# A nanobody against the MGS-like domain of carbamoyl phosphate synthase

A loop glutamate, ringed by hydrogen bonds from four serines of the starting nanobody, is the most distinctive residue of this site. It belongs to the target, the MGS-like domain of the carbamoyl phosphate synthase large chain from Clostridium perfringens. Beside it lie a helical face and a largely nonpolar loop.

Target sequence: MYTGDKGKTILATIKKHDKKEFMELSKDLDKLGYNFIATTGTANELREAGIDAKEVRRIGEESPNIMDLIKNKEIDLVVNTPTKANDSKRDGFHIRRAAIERNIGVMTSLDTLKALVELQKEGAHNRELEVFNLI

Starting nanobody (VHH): QVQLVESGGGLVQAGGSLRLSCAASGFTIRNGIAAWYRQAPGKEREWVAAISSSGSVTKYADSVKGRFTISRDNAKNTVYLQMNSLKPEDTAVYYCYVFDGLDYWGQGTQVTVSA

Structure prediction before any mutation:
Amino acid sequence: MYTGDKGKTILATIKKHDKKEFMELSKDLDKLGYNFIATTGTANELREAGIDAKEVRRIGEESPNIMDLIKNKEIDLVVNTPTKANDSKRDGFHIRRAAIERNIGVMTSLDTLKALVELQKEGAHNRELEVFNLI
Amino acid sequence: QVQLVESGGGLVQAGGSLRLSCAASGFTIRNGIAAWYRQAPGKEREWVAAISSSGSVTKYADSVKGRFTISRDNAKNTVYLQMNSLKPEDTAVYYCYVFDGLDYWGQGTQVTVSA
């Protein structure tokens, strides 16, 4: 596994508009050895793309939910693309703050995730594995 | 204060060269990946180039491959973009980016390539 013995775990909270682009990136991330945790809608789309995904409940729902996973250090990277500024920022803000407080990396756009993915794909080809130490 | 500051932009004739610099202050870049993005008027921001924390791995968008070189000097806390054989379609605001677990963005520097 390029991301270590067990692979690194991504919590994905992807707005509907970004899901197509995210699914394309997720194929590369899966090959790089990442594991996925997501809410039901995103998890189902990952599975339809042939990518295994663990399902998690939203903030404010019964345990275990997203906040429990963040607190228990079960997440190595948060990818959160906000929807509308008003609605998505409430849940996304809490997720991002909780992750930051626990030194979990946070990416909020797919174009920045693309930079990481492209470096890791190139590093895997070149056997330059230091690019995986960031996560 | 934490910031990334780009410099080196300007007006240049097609076929010319520019070197962009991105100086970080308030944090060290040595543990982060760095990248350059650009945004032309009326277009979405696009990725241009990326470099690993040690500089050992680089990657480029197809549109700039062979013409642009990303580099870094961790001792000077600076990222560079050498842009050669510039074309009018390279005209954009260029943004520096660093990710070390948190996103850091520069404010951008304008590059204008005249025919």

All structures and effects on binding are computed, and none has been tested by experiment. Residues are numbered sequentially along each chain, without an antibody numbering scheme. Each candidate adds mutations to the running best binder, and these are carried forward only where stated.

## 1. S52N+V57R

In the binder's CDR2, S52 hydrogen-bonds to that glutamate, target E130, while V57 rests against target E122, G123, E128 and V131. Relative to the running best, S52N+V57R is predicted to bind far worse. No reliable bound structure emerges. Arginine may be too long for the valine's niche, though asparagine could also disturb the serine cluster.

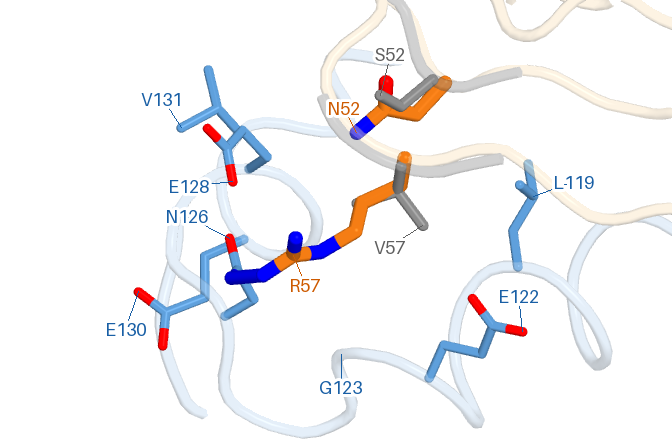
V57R and S52N near target E122, E128, E130 and V131, with old side chains in gray, new ones in orange and target residues in blue. Here and below, any dashes link polar atoms that lie close in one sampled model; only those that persist from model to model count as bonds in the text.

## 2. I51L+V57D

Binder I51, also in CDR2, only grazes target L119, whereas V57 lies against target E122 and E128. The prediction for I51L+V57D is a steep fall in affinity. The binder's placement becomes uncertain. A carboxylate beside two glutamates is plausibly repelled, but its effect cannot be separated from that of I51L.

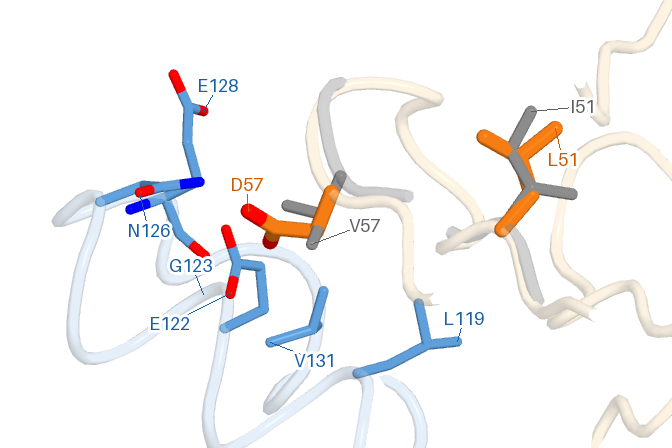
V57D and I51L, overlaid on the earlier pose, near target L119, E122 and E128.

## 3. Y97F+F99L+L102I

In CDR3, Y97 contacts target T112, F99 covers target V106, M107 and L134, and L102 meets target I100. Under Y97F+F99L+L102I, interaction with the target is expected to be strongly disfavoured. New contacts cannot be assigned. All three replacements are hydrophobic, which suggests that this surface is sensitive to side-chain shape as well as polarity.

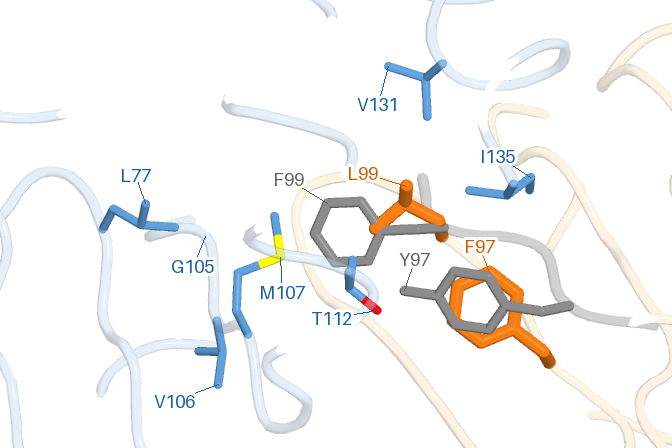
F99L and Y97F beside target V106, M107 and T112.

## 4. K59N+F99M+L102P

Binder K59 forms a salt bridge with target E118, while F99 and L102 cover the nonpolar patch around target M107 and I100. K59N+F99M+L102P is modelled as binding much less well than the running best. The complex is poorly defined. Loss of the charge pair, loss of the aromatic ring and a proline constraint on CDR3 could each contribute.

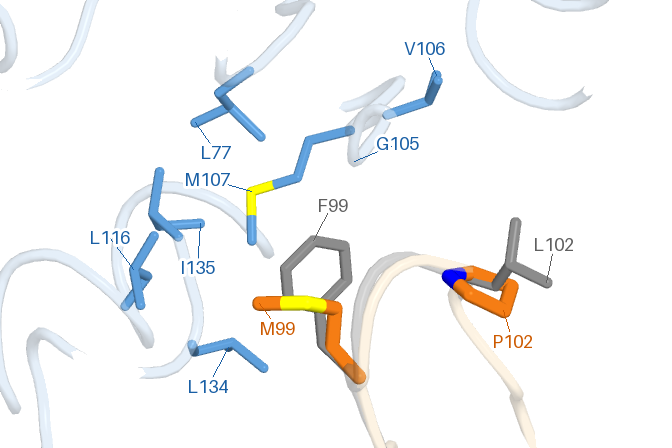
F99M and L102P, overlaid on the earlier pose, near target V106, M107 and L134.

## 5. S54Y+S56K+F99T

Binder S54 and S56 both hydrogen-bond to target E130, and F99 lies on target V106, M107 and L134. Together, these mutations sharply lower predicted affinity. No dependable binding mode remains. Lysine could in principle pair with the glutamate, but may fit less well than serine, and threonine is probably too small to replace the phenyl ring.

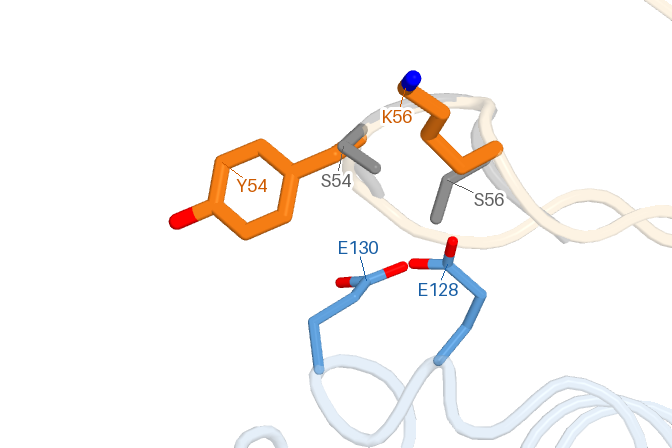
S54Y and S56K, overlaid on the earlier pose, beside target E128 and E130.

## 6. S52N+D103T

Binder S52 bonds to target E130, while D103 in CDR3 only brushes target V106, M107, T108 and T112. With S52N+D103T, the modelled interaction is heavily disfavoured. Its geometry is unresolved. S52N is shared with candidate 1, which casts suspicion on asparagine here, although neither candidate isolates it.

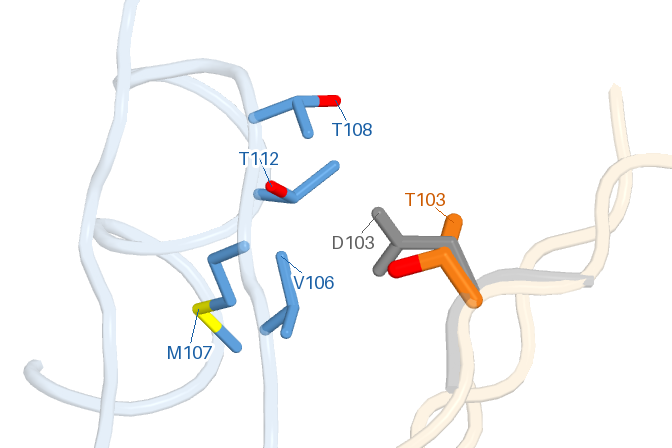
D103T, overlaid on the earlier pose, near target V106, M107, T108 and T112.

## 7. S56V+G101Q+D103Q

Binder S56 hydrogen-bonds to target E130, G101 pairs backbone to backbone with target V106, and D103 sits loosely near target T108. Relative to the running best, this candidate is expected to bind far worse. It cannot be placed reliably. Valine lacks the serine's hydroxyl, and the glutamines may crowd a region where the two main chains approach closely.

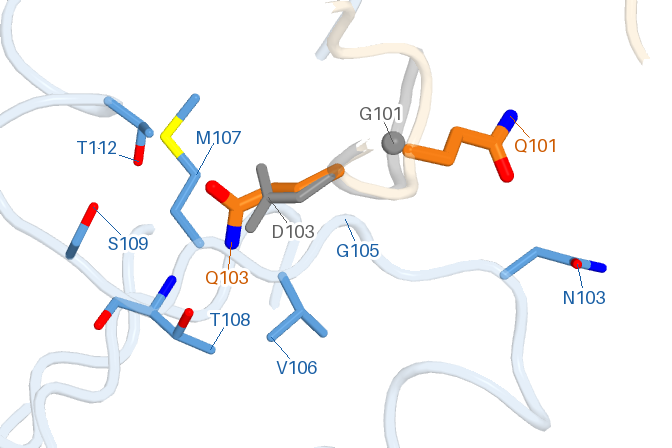
G101Q and D103Q, overlaid on the earlier pose, near target N103, V106 and T108.

## 8. S54L+D100S+L102Y

Binder S54 hydrogen-bonds to target E130, D100 skims target L134, and L102 contacts target I100. S54L+D100S+L102Y raises predicted affinity, and all three mutations enter the running best.

L54 holds target E130 through a backbone hydrogen bond and also leans against it. Y102 spans target I100, V106 and T108, while S100 makes no persistent contact. Elsewhere, binder I33 gains target A115, binder W47 gains target K114, and binder S53 adds a backbone bond to target E130. Wider coverage by the tyrosine ring and the leucine is a plausible explanation, although the individual contributions are unknown.

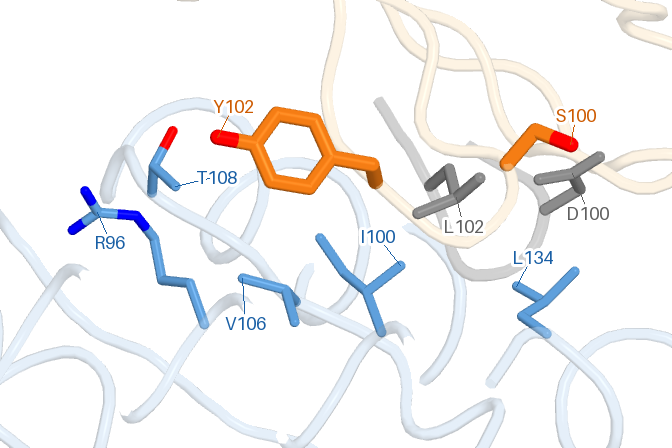
L102Y and D100S with target I100, V106, T108 and L134.

## 9. L54F+Y97P

Binder L54 lies against target E130, and Y97 now touches and hydrogen-bonds to target D111. Under L54F+Y97P, the interaction is predicted to be essentially unaffected, and the running best is kept.

F54 makes only glancing contact with target E128 and E130, and P97 has no lasting partner. Binder S52 and S53 each lose a bond to target E130, and binder I33 loses target L134, while F99 gains target V106. The contacts do not readily explain why these losses cost so little.

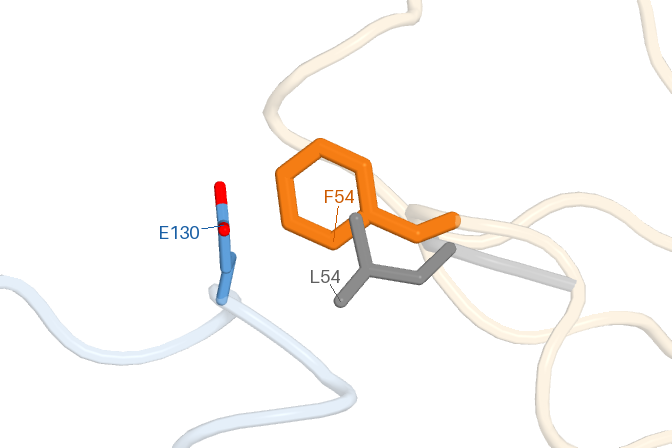
L54F beside target E130.

## 10. I33L+V57T+F99R

I33 in CDR1 nestles against target A115, L116, L119 and L134. Binder V57 occupies the niche by target L119 and V131, and F99 now covers target G105, M107 and T112. The three mutations greatly reduce computed affinity. No trustworthy arrangement is found. Arginine's charge on a mostly nonpolar patch is a likely cause, though the two subtler changes cannot be judged separately.

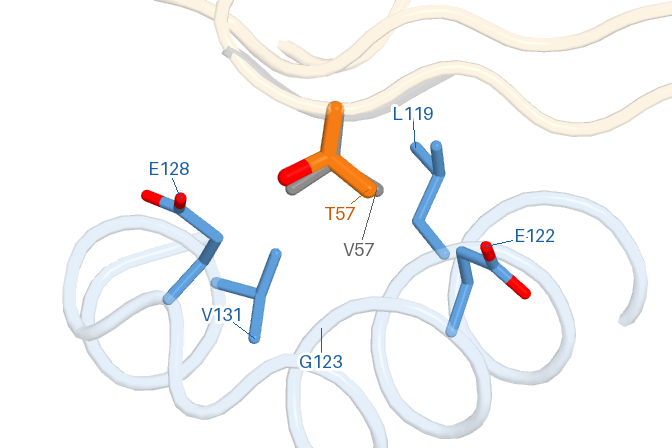
V57T, overlaid on the earlier pose, near target L119, E122 and V131.

## 11. T58S+F99V+D103E

Binder T58 lightly touches target L119 and E122, and F99 lies over target M107. Binder D103 now hydrogen-bonds to the backbone of target T108 and S109 and the side chains of target T108 and T112. This candidate is predicted to bind far more weakly than the running best. Its contacts are undetermined. The extra methylene of glutamate may misalign that polar network, and valine would fill less space than phenylalanine.

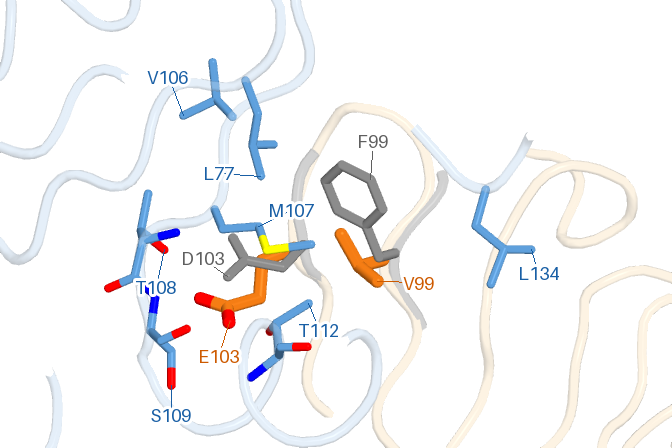
D103E and F99V, overlaid on the earlier pose, near target M107, T108, S109 and T112.

## 12. A50G+G101S

A50 in CDR2 touches target L119, and binder G101 makes the main-chain bond to target V106. A50G+G101S causes a large drop in predicted affinity. The binder has no well-supported position. Removing the alanine methyl may leave a gap, while serine may resist a backbone conformation that glycine adopts easily.

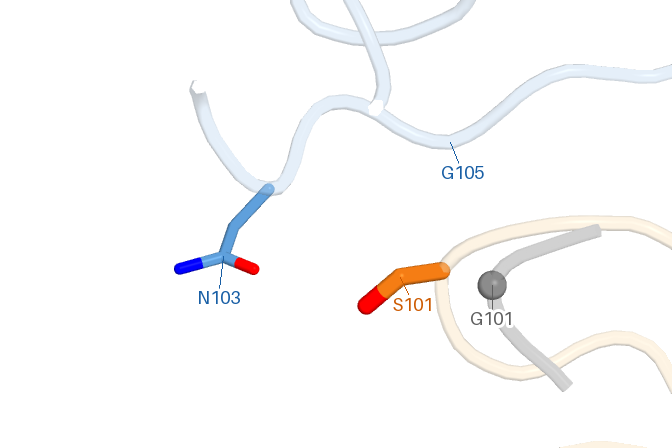
G101S near target N103 and G105.

## 13. S52N+V57R+Y102L

Binder S52 bonds to target E130, V57 sits by target L119 and V131, and Y102 spans target I100, V106 and T108. In this variant, binding is expected to be strongly disfavoured. No credible interface can be described. The pair from candidate 1 probably remains a poor fit, and the return to leucine may add a loss of CDR3 coverage.

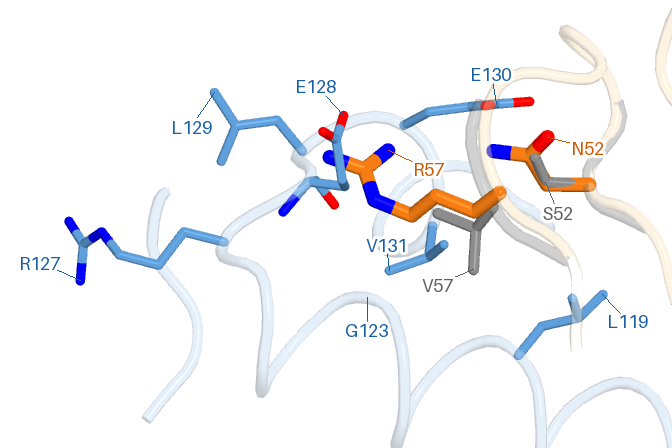
V57R and S52N, overlaid on the earlier pose, near target L119, E128, E130 and V131.

## 14. L54V+F99R

Binder L54 flanks target E130, and F99 rests on target G105, M107 and T112. Relative to the running best, L54V+F99R is predicted to bind much worse. The bound geometry is again uncertain. Because position 54 accommodates serine, leucine and phenylalanine in other designs, the charged replacement of F99 is the likelier cause.

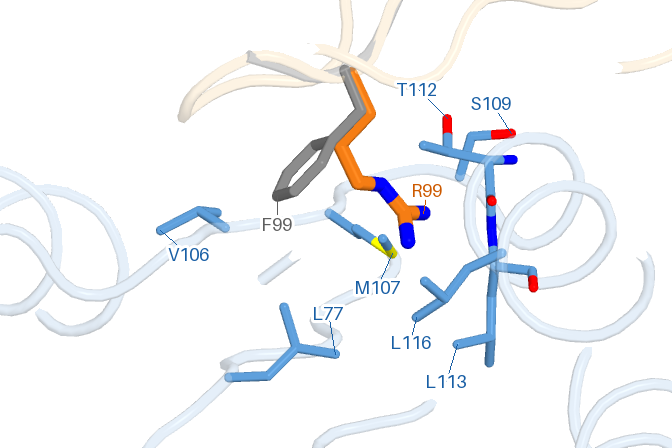
F99R, overlaid on the earlier pose, among target L77, M107, T112 and L116.

## 15. A50S+Y102L

Binder A50 meets target L119, while Y102 reaches target I100, V106 and T108. A50S+Y102L lowers modelled affinity by a wide margin.

S50 still touches target L119, but L102 keeps only target I100. Binder W47 loses target K114 and E118, although K59 gains a salt bridge to target E122 and F99 gains target V106. The smaller footprint at position 102 may be responsible, as may a hydroxyl placed against the target's leucine.

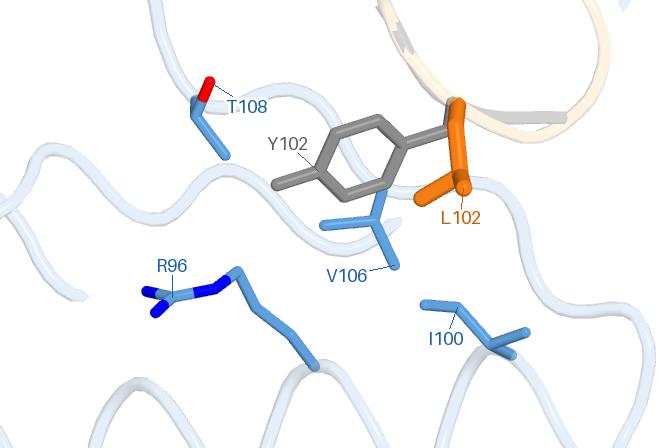
Y102L with target R96, I100, V106 and T108.

## 16. L54E+Y97K+D103S

Binder L54 contacts target E130, Y97 bonds to target D111, and D103 bonds to target T108, S109 and T112. Under L54E+Y97K+D103S, the computed interaction is severely disfavoured. No pose is dependable enough to interpret. E54 would put like charges side by side, and serine probably cannot reproduce the aspartate's network. Any attraction between K97 and target D111 appears insufficient to compensate.

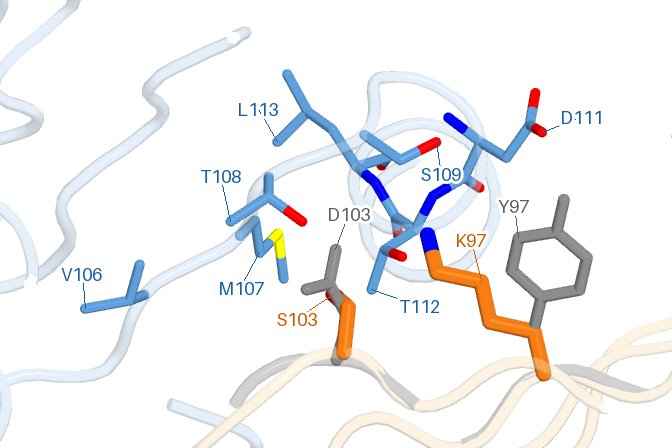
D103S and Y97K, overlaid on the earlier pose, near target T108, S109, D111 and T112.

## 17. S53G+V57T

Binder S53 bonds to target E130 through both backbone and side chain, and V57 contacts target L119, E122, G123, E128 and V131. Relative to the running best, S53G+V57T is predicted to bind better, and both mutations are carried forward.

G53 keeps the backbone bond, and T57 retains target L119, E122 and V131. In CDR3, F99 gains target I135, and Y102 now touches and hydrogen-bonds to target R96. The mutated positions themselves lose contacts, so the benefit may be indirect. Glycine could let CDR2 settle differently, while threonine preserves valine's branched shape and may better suit the acidic surroundings.

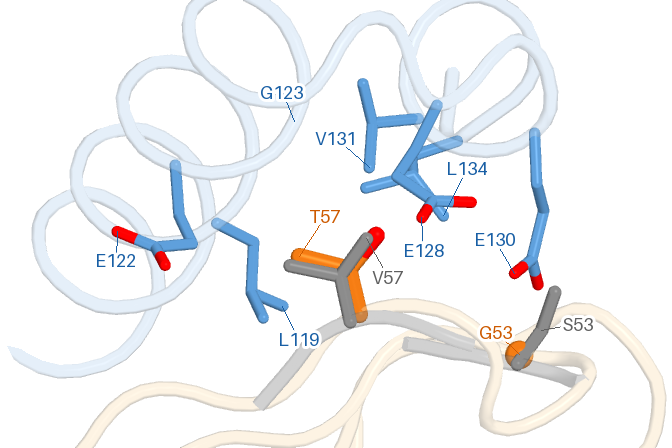
V57T and S53G with target L119, E122, E130 and V131.

## 18. S56T+K59R+G101R

Binder S56 bonds to target E130 through backbone and side chain. Binder K59 pairs with target E118 near the like-charged target K121, and G101 bonds to the backbone of target V106. These mutations are predicted to lower affinity greatly, so the running best stands.

T56 keeps only the side-chain bond. R59 forms salt bridges with target E118 and E122, and R101 retains its main-chain bond while adding a hydrogen bond to target N103. However, binder Y102 loses target R96, and binder I33 loses target A115. The larger side chains may shift the binder enough to outweigh their new polar contacts.

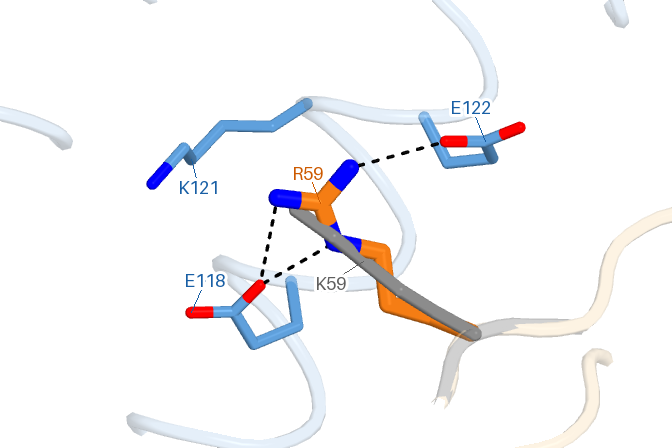
K59R beside target E118, K121 and E122.

## The resulting design

Candidate 17 is the overall best. It carries S53G+S54L+V57T+D100S+L102Y and is predicted to bind far better than the starting nanobody, with a confidently modelled interface.

Final sequence: QVQLVESGGGLVQAGGSLRLSCAASGFTIRNGIAAWYRQAPGKEREWVAAISGLGSTTKYADSVKGRFTISRDNAKNTVYLQMNSLKPEDTAVYYCYVFSGYDYWGQGTQVTVSA

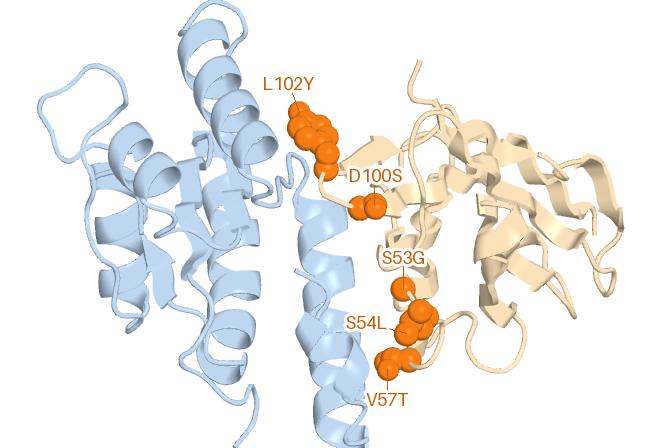
The whole final complex, with the target in pale blue, the binder in pale orange and side chains that differ from the start as orange spheres.

## What this target asks of a binder

Every candidate combines mutations, so preferences at single positions are inferences. Around target E130, the predictions favour a CDR2 that offers both backbone and hydroxyl hydrogen bonds, with serines at 52 and 56, glycine at 53 and leucine at 54. Position 57 suits a small, branched, uncharged residue such as threonine or valine.

Along the target helix, the favoured design keeps nonpolar I33 and A50 against target L119 and pairs K59 with target E118. Framework residues Y37 and W47 lend support at target D111 and K114, respectively.

In CDR3, the predictions favour phenylalanine at 99 over target M107, glycine at 101 against the backbone of target V106, and tyrosine at 102 reaching from target R96 to T108. Aspartate at 103 supplies the hydrogen bonds to target T108, S109 and T112. Binder positions 54, 97 and 100 appear to allow some variation.

The predictions argue against a charge at binder position 57, asparagine at 52, a side chain at 101, and replacement of A50, S56, F99 or D103. Extra salt bridges do not rescue the candidates that gain them, so close fit and well-placed hydrogen bonds appear to be the better guide to predicted affinity at this site.